User: The target is an ASCH domain-containing protein from unclassified Eubacteriales.

Target sequence: MAIITFSFSGVYKDALISKQKTASIVLGDKKIGVGESVLVTVSDEDNLYDGNSLNIIGTGVIKKEEVKLVKDIDEGQAKRCSYNNISELKEGLKHWYDADDRTVVTYFEFDIEFRGETNYEKSK

Starting minibinder: NEIEREMKEFAEEAKKTKTMEELQRIVAVMFRRYGDGPGKPESILRVPKELNRVLLSLGEKYLSQ

Folding the sequences together gives this model.
């Protein structure tokens, strides 16, 4: 029984809010369950938080999860993670995690609700 | 077992919060202790369902203010 609380680099904040980024990849078998609700945070910094700059910006629901090897990630998945293509995604995974084609990862798709936007009250 | 006890303590501390800033500090401690470490573009934290319910409820409350 588990839940993802996503902590993202602040560089992803605009992509998350605009729904350009609707997916994430994390190392290992980190399945928690489709339909689970998660708290979403972003850091103030260009890299992932250091424990002092975390901001809660919304909640999300896990729509899809898939445990797979890096080599099996496709172009659509890379684009939903806000990379231009699979090569850029793999370069990032190598840089951040020293991952290669045989590294096990979990791919998530999610839907995030951001709060503070009251203008949509009328469209309820 | 020690992780289980700490997770229950986090839930109780979260329930005592009154502001988003207080809740954020608790979540930050959780990520520091149990997250993937700094320098990653994204990270997850798996927690017991009871703690998640508390965090989501308080997060929704403070976000709506």
């Amino acid at each position: 029984m588990a839940i993802i609380t996503f902590s993202f680099s602040g560089v992803y904040k605009d992509a998350l809010i605009s729904k350009q980024k609707t997916a994430s990849i994390v190392l290992g078998d980190k399945k928690i369950g489709v339909g689970e609700s998660v708290l979403v945070t972003v850091s103030d910094e260009d890299n992932l938080y250091d424990g002092n700059s975390l901001n809660i910006i919304g909640t999300g629901v896990i729509k899809k999860e898939e445990v797979k090897l890096v080599k099996d990630i496709d172009e659509g998945q890379a684009k939903r993670c806000s990379y231009n293509n699979i090569s850029e995604l793999k370069e990032g995974l190598k840089h951040w995690y020293d991952a290669d084609d045989r590294t096990v990862v979990t791919y998530f798709e999610f839907d995030i609700e951001f709060r503070g936007e009251t203008n949509y009250e009328k469209s309820k | 077992n020690e992780i289980e006890r700490e997770m229950k303590e986090f839930a109780e501390e979260a329930k005592k919060t009154k502001t988003m800033e207080e809740l954020q500090r608790i979540v930050a401690v959780m990520f520091r202790r149990y997250g993937d470490g700094p320098g990653k573009p994204e990270s997850i934290l798996r927690v017991p369902k009871e703690l998640n319910r508390v965090l989501l409820s308080l997060g929704e409350k403070y976000l709506s203010q």

Every structure and outcome here is computed, and none rests on a measured affinity.

Would one expect the binder with alanine in place of Arg46 to bind less well than the starting design?

Reply: No, comparable binding is expected, so the start remains the running best. Arg46, on the binder's strand, lies against the target's Ala2, Lys30 and Ile32, while alanine touches only Met1. The long side chain seems dispensable here.

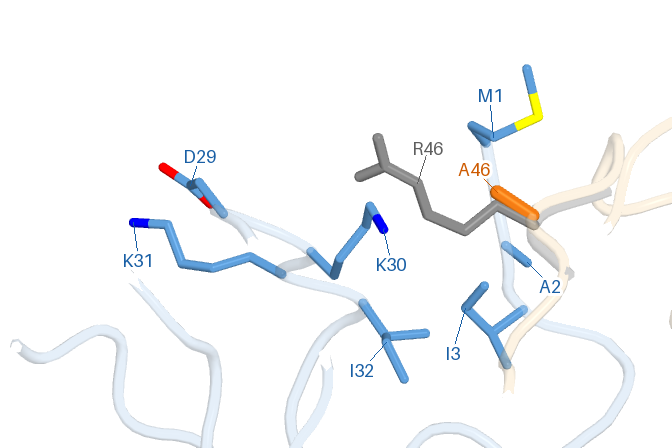
Alanine in place of Arg46, old side chain gray and new one orange, with target residues including Met1, Ala2, Lys30 and Ile32 in blue. Dashes in these pictures mark polar contacts in a single prediction; the text goes by what most predictions agree on, which may be fewer bonds.

User: What's the verdict on prolines in place of Lys40 and Val47?

Reply: Unfavourable, with far weaker predicted binding. Lys40, in the loop before the strand, makes a backbone hydrogen bond with the target's Leu48, which disappears with the swap. Position 47, on the strand, hardly meets the target either way. Proline has no amide hydrogen to donate and restricts the backbone, so either swap could be responsible.

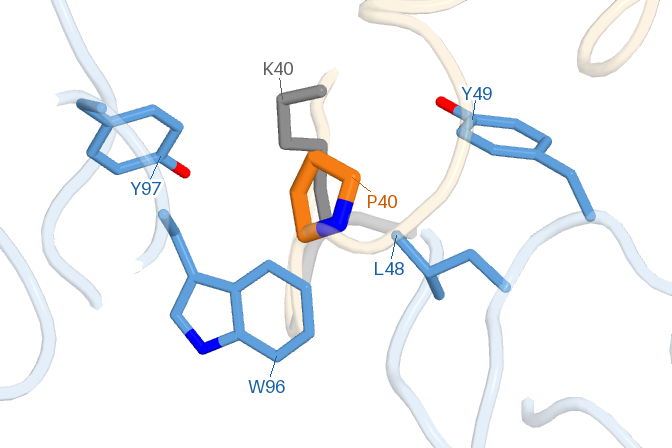
Proline in place of Lys40, with the target's Leu48, Tyr49, Trp96 and Tyr97.

User: How does arginine in place of the binder's Ile3 affect the favourability of binding?

Reply: It is predicted to go up, making this the running best. Neither residue, in the first helix, holds a steady contact with the target. Elsewhere the binder's Gln24, Arg32 and Pro38 gain contacts while Ile44 and Arg46 lose some, so any effect is presumably indirect.

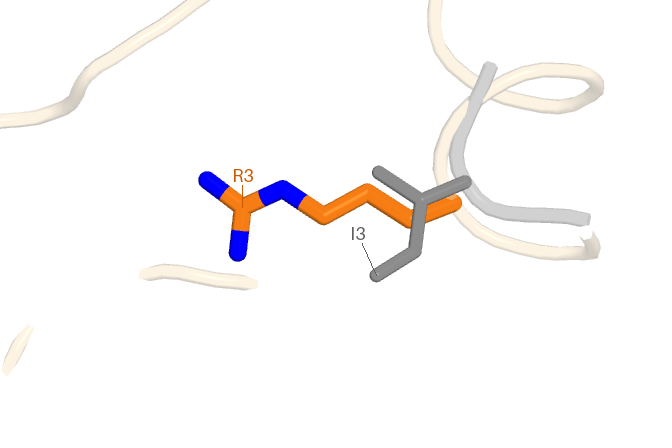
Arginine in place of Ile3, with no target residue near enough to draw.

User: Report the expected outcome of valine in place of Phe31.

Reply: Predicted binding is likely impaired relative to the running best. From the second helix, Phe31 covers the target's Thr5, Ser7 and Tyr49. Valine keeps the last two and adds Leu54, but may be too short to reach Thr5.

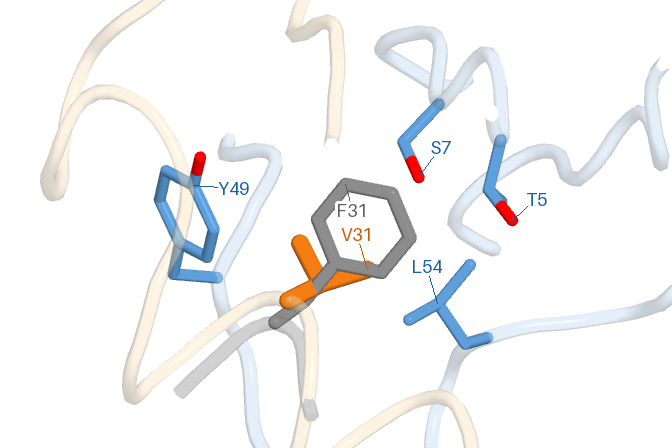
Valine in place of Phe31, with the target's Thr5, Ser7, Tyr49 and Leu54.

User: Is glutamine in place of Ser43 predicted to be an improvement?

Reply: No, roughly equal, and serine stays. This strand residue loses a contact with the target's Tyr49 but keeps its backbone hydrogen bond with Ser7, which needs no particular side chain.

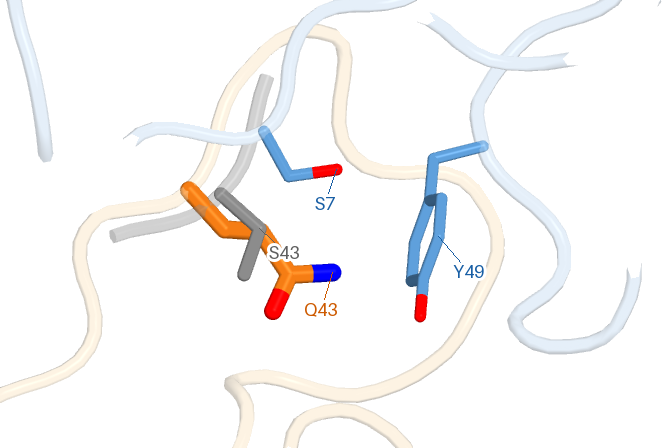
Glutamine in place of Ser43, with the target's Ser7 and Tyr49.

User: Verdict on serine in place of Leu63?

Reply: Strongly detrimental, by prediction. Leu63, late in the third helix, rests on the target's Ile56, Ile57, Gly58 and Arg115. Serine retains only Arg115, and its new hydrogen bond there apparently cannot replace the hydrophobic cover.

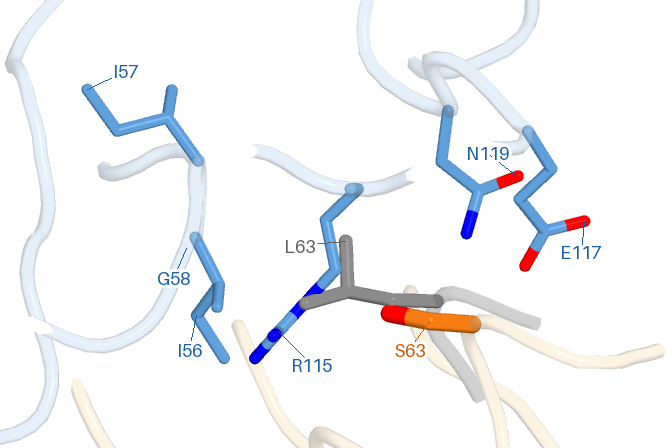
Serine in place of Leu63, with the target's Ile56, Ile57, Gly58 and Arg115.

User: Is weaker binding expected with glutamate in place of Phe31?

Reply: Yes, weaker binding is predicted. Glutamate hydrogen-bonds to the target's Ser7 and touches Leu54, but gives up the ring's contacts with Thr5 and Tyr49. The binder's Gly39 and Lys40 also lose backbone bonds to Tyr49. In this setting, the polar gain seems too small to cover the losses.

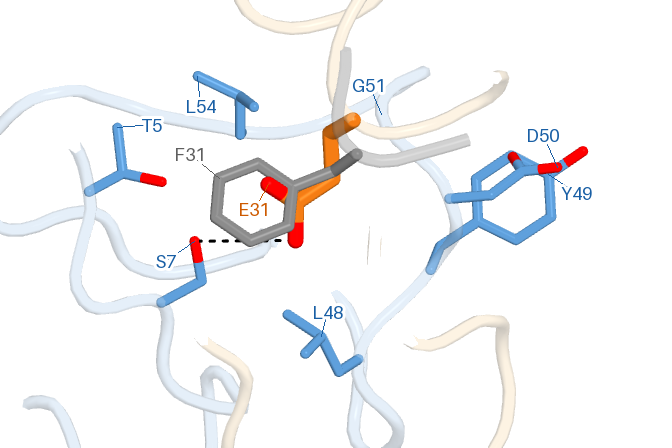
Glutamate in place of Phe31, with the target's Thr5, Ser7, Tyr49 and Leu54.

User: What's the verdict on glycine in place of Lys49 with aspartate in place of Glu60?

Reply: Unfavourable, with weaker predicted binding. Both sit in the third helix. Position 49 loses its contact with the target's Ala2, while position 60 trades Thr59 for a salt bridge with Arg115. Glycine and aspartate both favour helices less than the residues they replace, which may outweigh the bridge.

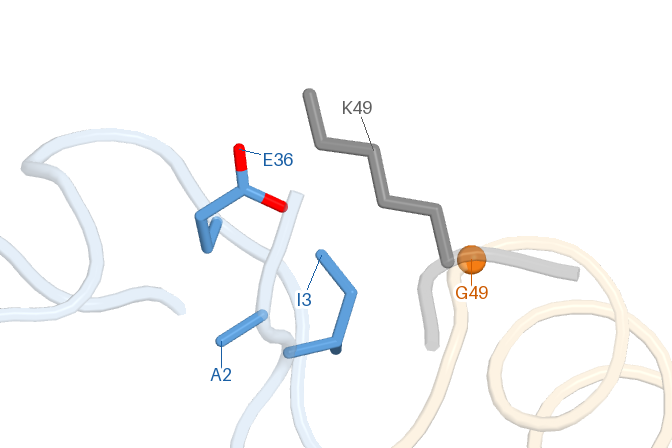
Glycine in place of Lys49, with the target's Ala2, Ile3 and Glu36.

User: How is the favourability of binding affected by alanine in place of Leu63?

Reply: It goes down in the prediction, though less than with serine. Alanine likewise keeps only the target's Arg115. Since alanine suits a helix well, the missing nonpolar bulk over Ile56, Ile57 and Gly58 is the probable cause.

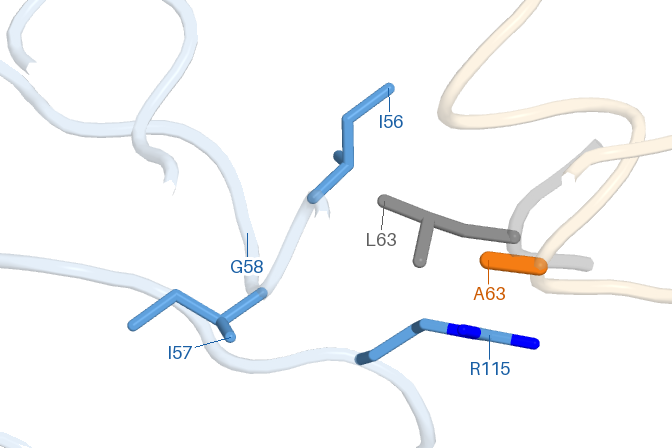
Alanine in place of Leu63, with the target's Ile56, Ile57, Gly58 and Arg115.

User: Report the expected outcome of isoleucine in place of Glu42 with lysine in place of the binder's Asn52.

Reply: Binding is expected to improve, and both swaps join the running best. On the strand, Glu42 has a salt bridge with the target's Lys21 and a hydrogen bond with Ser24. Isoleucine gives these up to nestle among Phe6, Phe8 and Phe108, a natural home for a hydrocarbon side chain.

In the third helix, Lys52 keeps asparagine's hydrogen bond to the target's Ser37 backbone, adds one to the Ile3 backbone and forms a salt bridge with Glu36. Either swap could account for the gain.

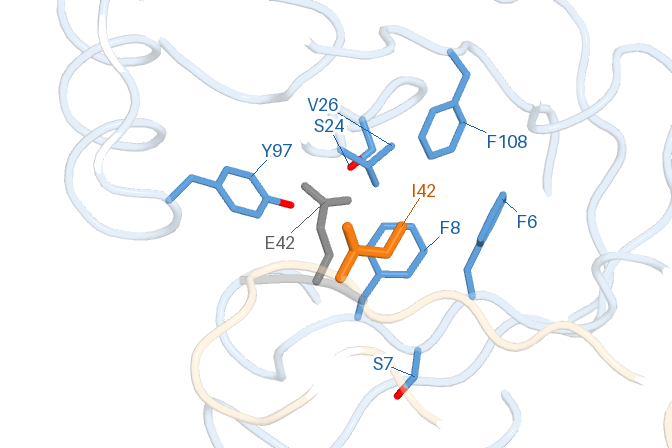
Isoleucine in place of Glu42, with the target's Phe6, Phe8, Ser24 and Phe108.

User: Is lysine in place of Arg3 predicted to improve on the running best?

Reply: No, the two are about level, so arginine stays. Both are long, positive side chains that only graze the target's Met1.

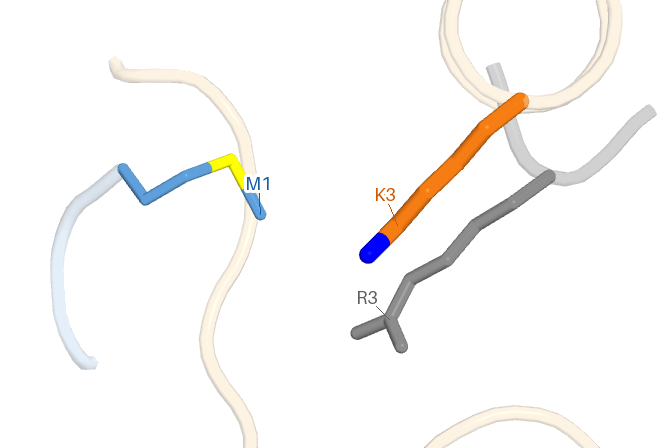
Lysine in place of Arg3, with the target's Met1.

User: Verdict on tyrosine in place of Leu23 with aspartate in place of Arg32?

Reply: Predicted to be highly detrimental. Both are in the second helix. Leu23 sits against the target's Ile56, which tyrosine scarcely reaches, while position 32 has only glancing contacts before and after. The binder shifts, and its Met20 loses Ile56 too. A poor fit for tyrosine is plausible, though aspartate may contribute.

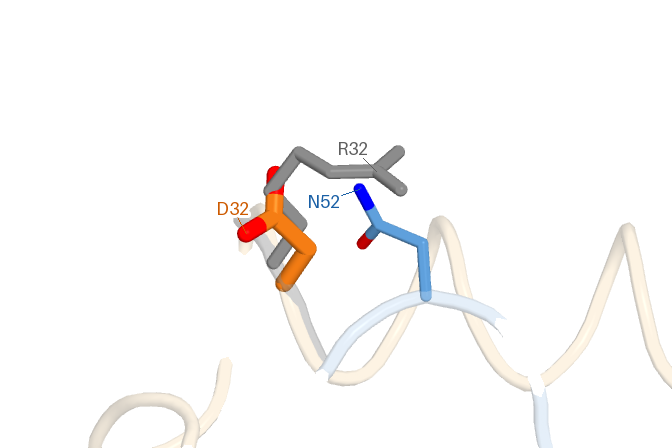
Aspartate in place of Arg32, with the target's Asn52 and the old binder laid onto the new pose.

User: Is weaker binding predicted with asparagine alone in place of Leu23?

Reply: Yes, much weaker binding is expected. Asparagine finds no lasting contact, the binder shifts again, and its Met20 and Gln24 lose interactions with the target's Ile56. This single swap suggests that leucine helps seat the whole helix on that hydrophobic spot.

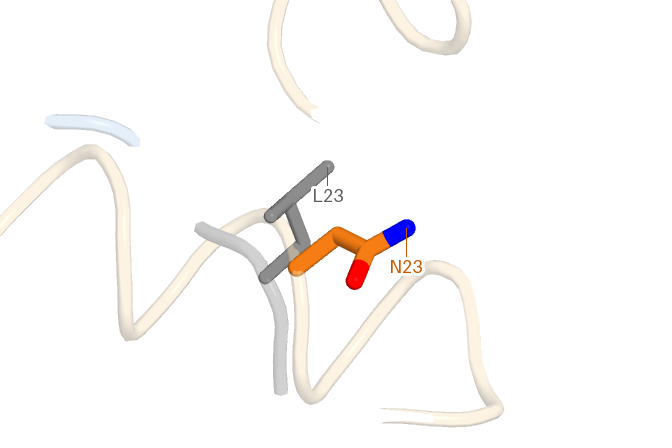
Asparagine in place of Leu23, with the old binder laid onto the new pose and no target residue near enough to draw.

User: What's the verdict on isoleucine in place of Lys52 with phenylalanine in place of Leu63?

Reply: Very unfavourable for predicted binding. Isoleucine touches the target's Ile3 and Leu39 but cannot make lysine's side-chain hydrogen bonds or its salt bridge with Glu36. Phenylalanine keeps Ile56 and Arg115 and trades Gly58 for Gly116. The lost polar bonds are a likely cost, but the swaps cannot be separated.

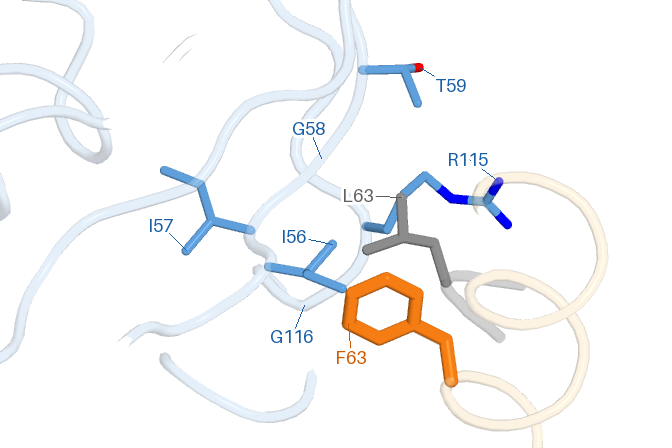
Phenylalanine in place of Leu63, with the target's Ile56, Gly58, Arg115 and Gly116.

User: How do threonine in place of Leu23 and phenylalanine in place of Pro38 affect the favourability of binding?

Reply: It is computed to fall sharply. Threonine still touches the target's Ile56, and phenylalanine, in the loop, keeps Tyr49 and adds Asp50, so these contacts explain little. Elsewhere, the binder's Gly37 and Leu45 lose backbone bonds to the target's Tyr49 and Ile4. A smaller side chain at 23 or a loop without proline's stiffness could be behind it.

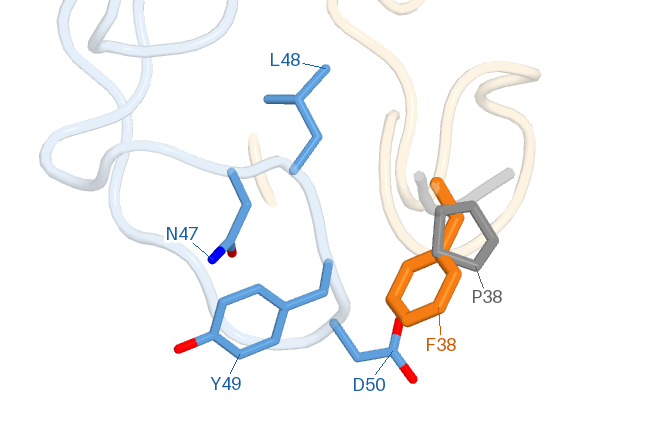
Phenylalanine in place of Pro38, with the target's Asn47, Leu48, Tyr49 and Asp50.

User: Report the expected outcome of phenylalanine in place of Gly59.

Reply: Binding is predicted to be impaired. Gly59, in the third helix, just brushes the target's Leu39, whereas the ring reaches Leu39, Ile56, Gly58, Thr59 and Arg115. However, the binder's Met20 loses the target's Ile56, and its Leu56 loses Val38. The added bulk may crowd out neighbours that already fit.

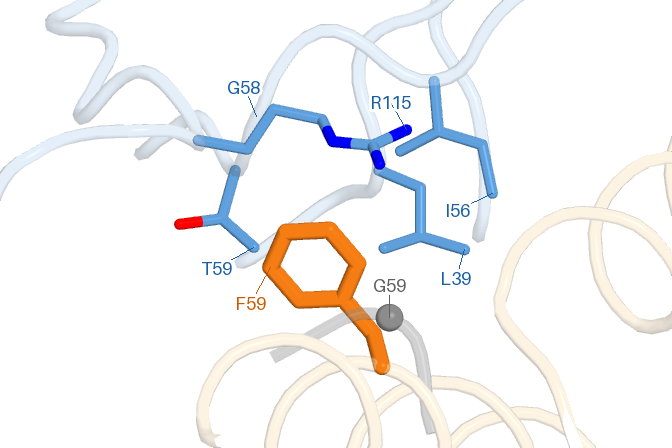
Phenylalanine in place of Gly59, with the target's Leu39, Ile56, Gly58, Thr59 and Arg115.

User: Is phenylalanine in place of Ile42 predicted to be an improvement?

Reply: No, it is roughly equal, and isoleucine stays. The ring meets the same target phenylalanines plus Ser24 and Val26, while the binder's Gly37 and Pro38 lose hold of Tyr49. This pocket appears to accept either hydrophobic shape.

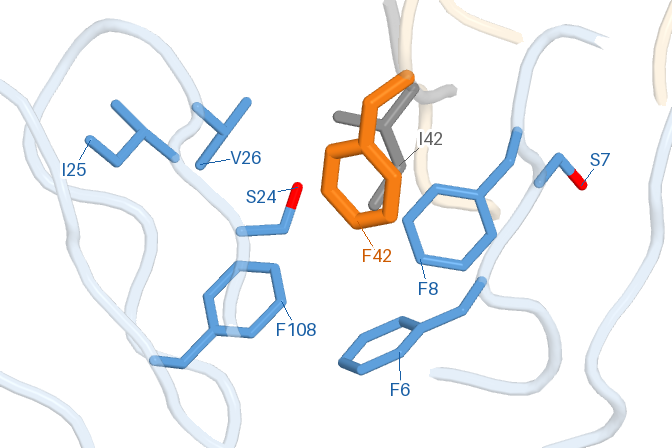
Phenylalanine in place of Ile42, with the target's Phe6, Phe8, Ser24, Val26 and Phe108.

User: Verdict on glutamate in place of Phe31, now alongside Ile42 and Lys52?

Reply: Beneficial in the prediction, so it joins the running best. Where the ring lies against the target's Thr5, Ser7 and Leu48, glutamate hydrogen-bonds to both Thr5 and Ser7 and touches Leu54. The backbone bond to Tyr49 survives. Earlier, this swap missed Thr5 and cost the loop its bonds to Tyr49, so its value seems to depend on how the rest of the binder sits.

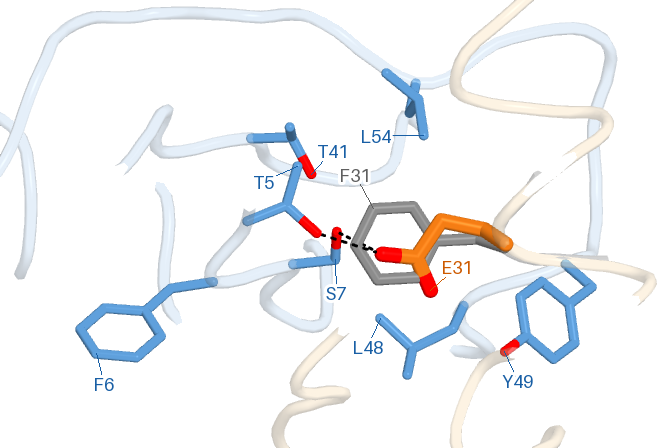
Glutamate in place of Phe31, with the target's Thr5, Ser7, Leu48, Tyr49 and Leu54.

User: Is weaker binding expected with phenylalanine in place of Glu31 and isoleucine in place of Ser43?

Reply: Yes, that is the prediction. Phenylalanine touches the target's Thr5, Ser7 and Leu54, but the hydrogen bonds to Thr5, Ser7 and Tyr49 go. Isoleucine keeps the backbone bond with Ser7, although pairing changes further along the strand. The result fits the previous step, without clearing isoleucine of a part.

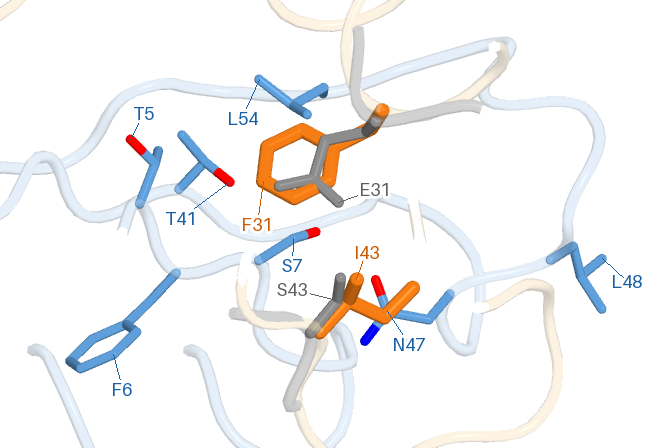
Phenylalanine in place of Glu31 and isoleucine in place of Ser43, with target residues including Thr5, Ser7 and Leu54.

User: Which design is best overall, and what does this target want?

Reply: The best carries Arg3, Glu31, Ile42 and Lys52. It has a confidently modelled interface and is predicted to bind far better than the start.

Its sequence: NEREREMKEFAEEAKKTKTMEELQRIVAVMERRYGDGPGKPISILRVPKELKRVLLSLGEKYLSQ

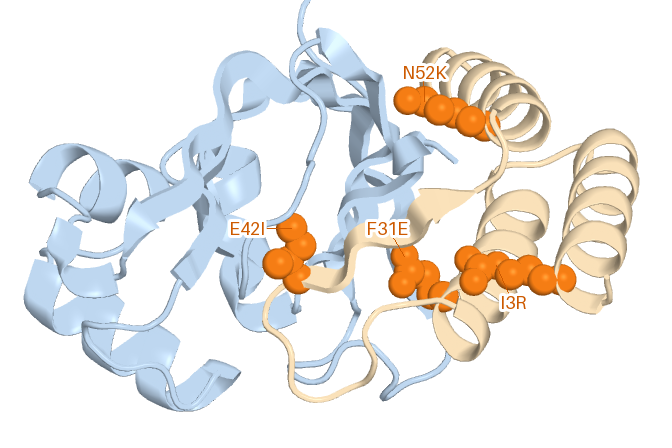
The final complex, target pale blue and binder pale orange, with side chains that differ from the start as orange spheres.

The predictions favour a binder whose residues 41 to 47 pair backbone to backbone with the target's stretch from Ala2 to Ser9. Hydrophobic side chains at 42 and 44 face the target's Phe6 and Phe108, with isoleucine or phenylalanine serving at 42. Positions 43 and 46 appear more tolerant.

They also favour leucines at 23 and 63 against the target's Ile56, with little bulk at 59. Polar groups suit places where they find several partners: Lys52 by the target's Glu36 and nearby backbone, and Glu31 when it reaches both Thr5 and Ser7. A positive residue at binder position 3 is favoured for reasons the contacts leave unclear.

The swaps to avoid are small or polar residues at 23 and 63, valine at 31 and a ring at 59. Prolines at 40 and 47, and glycine at 49 with aspartate at 60, are disfavoured as pairs.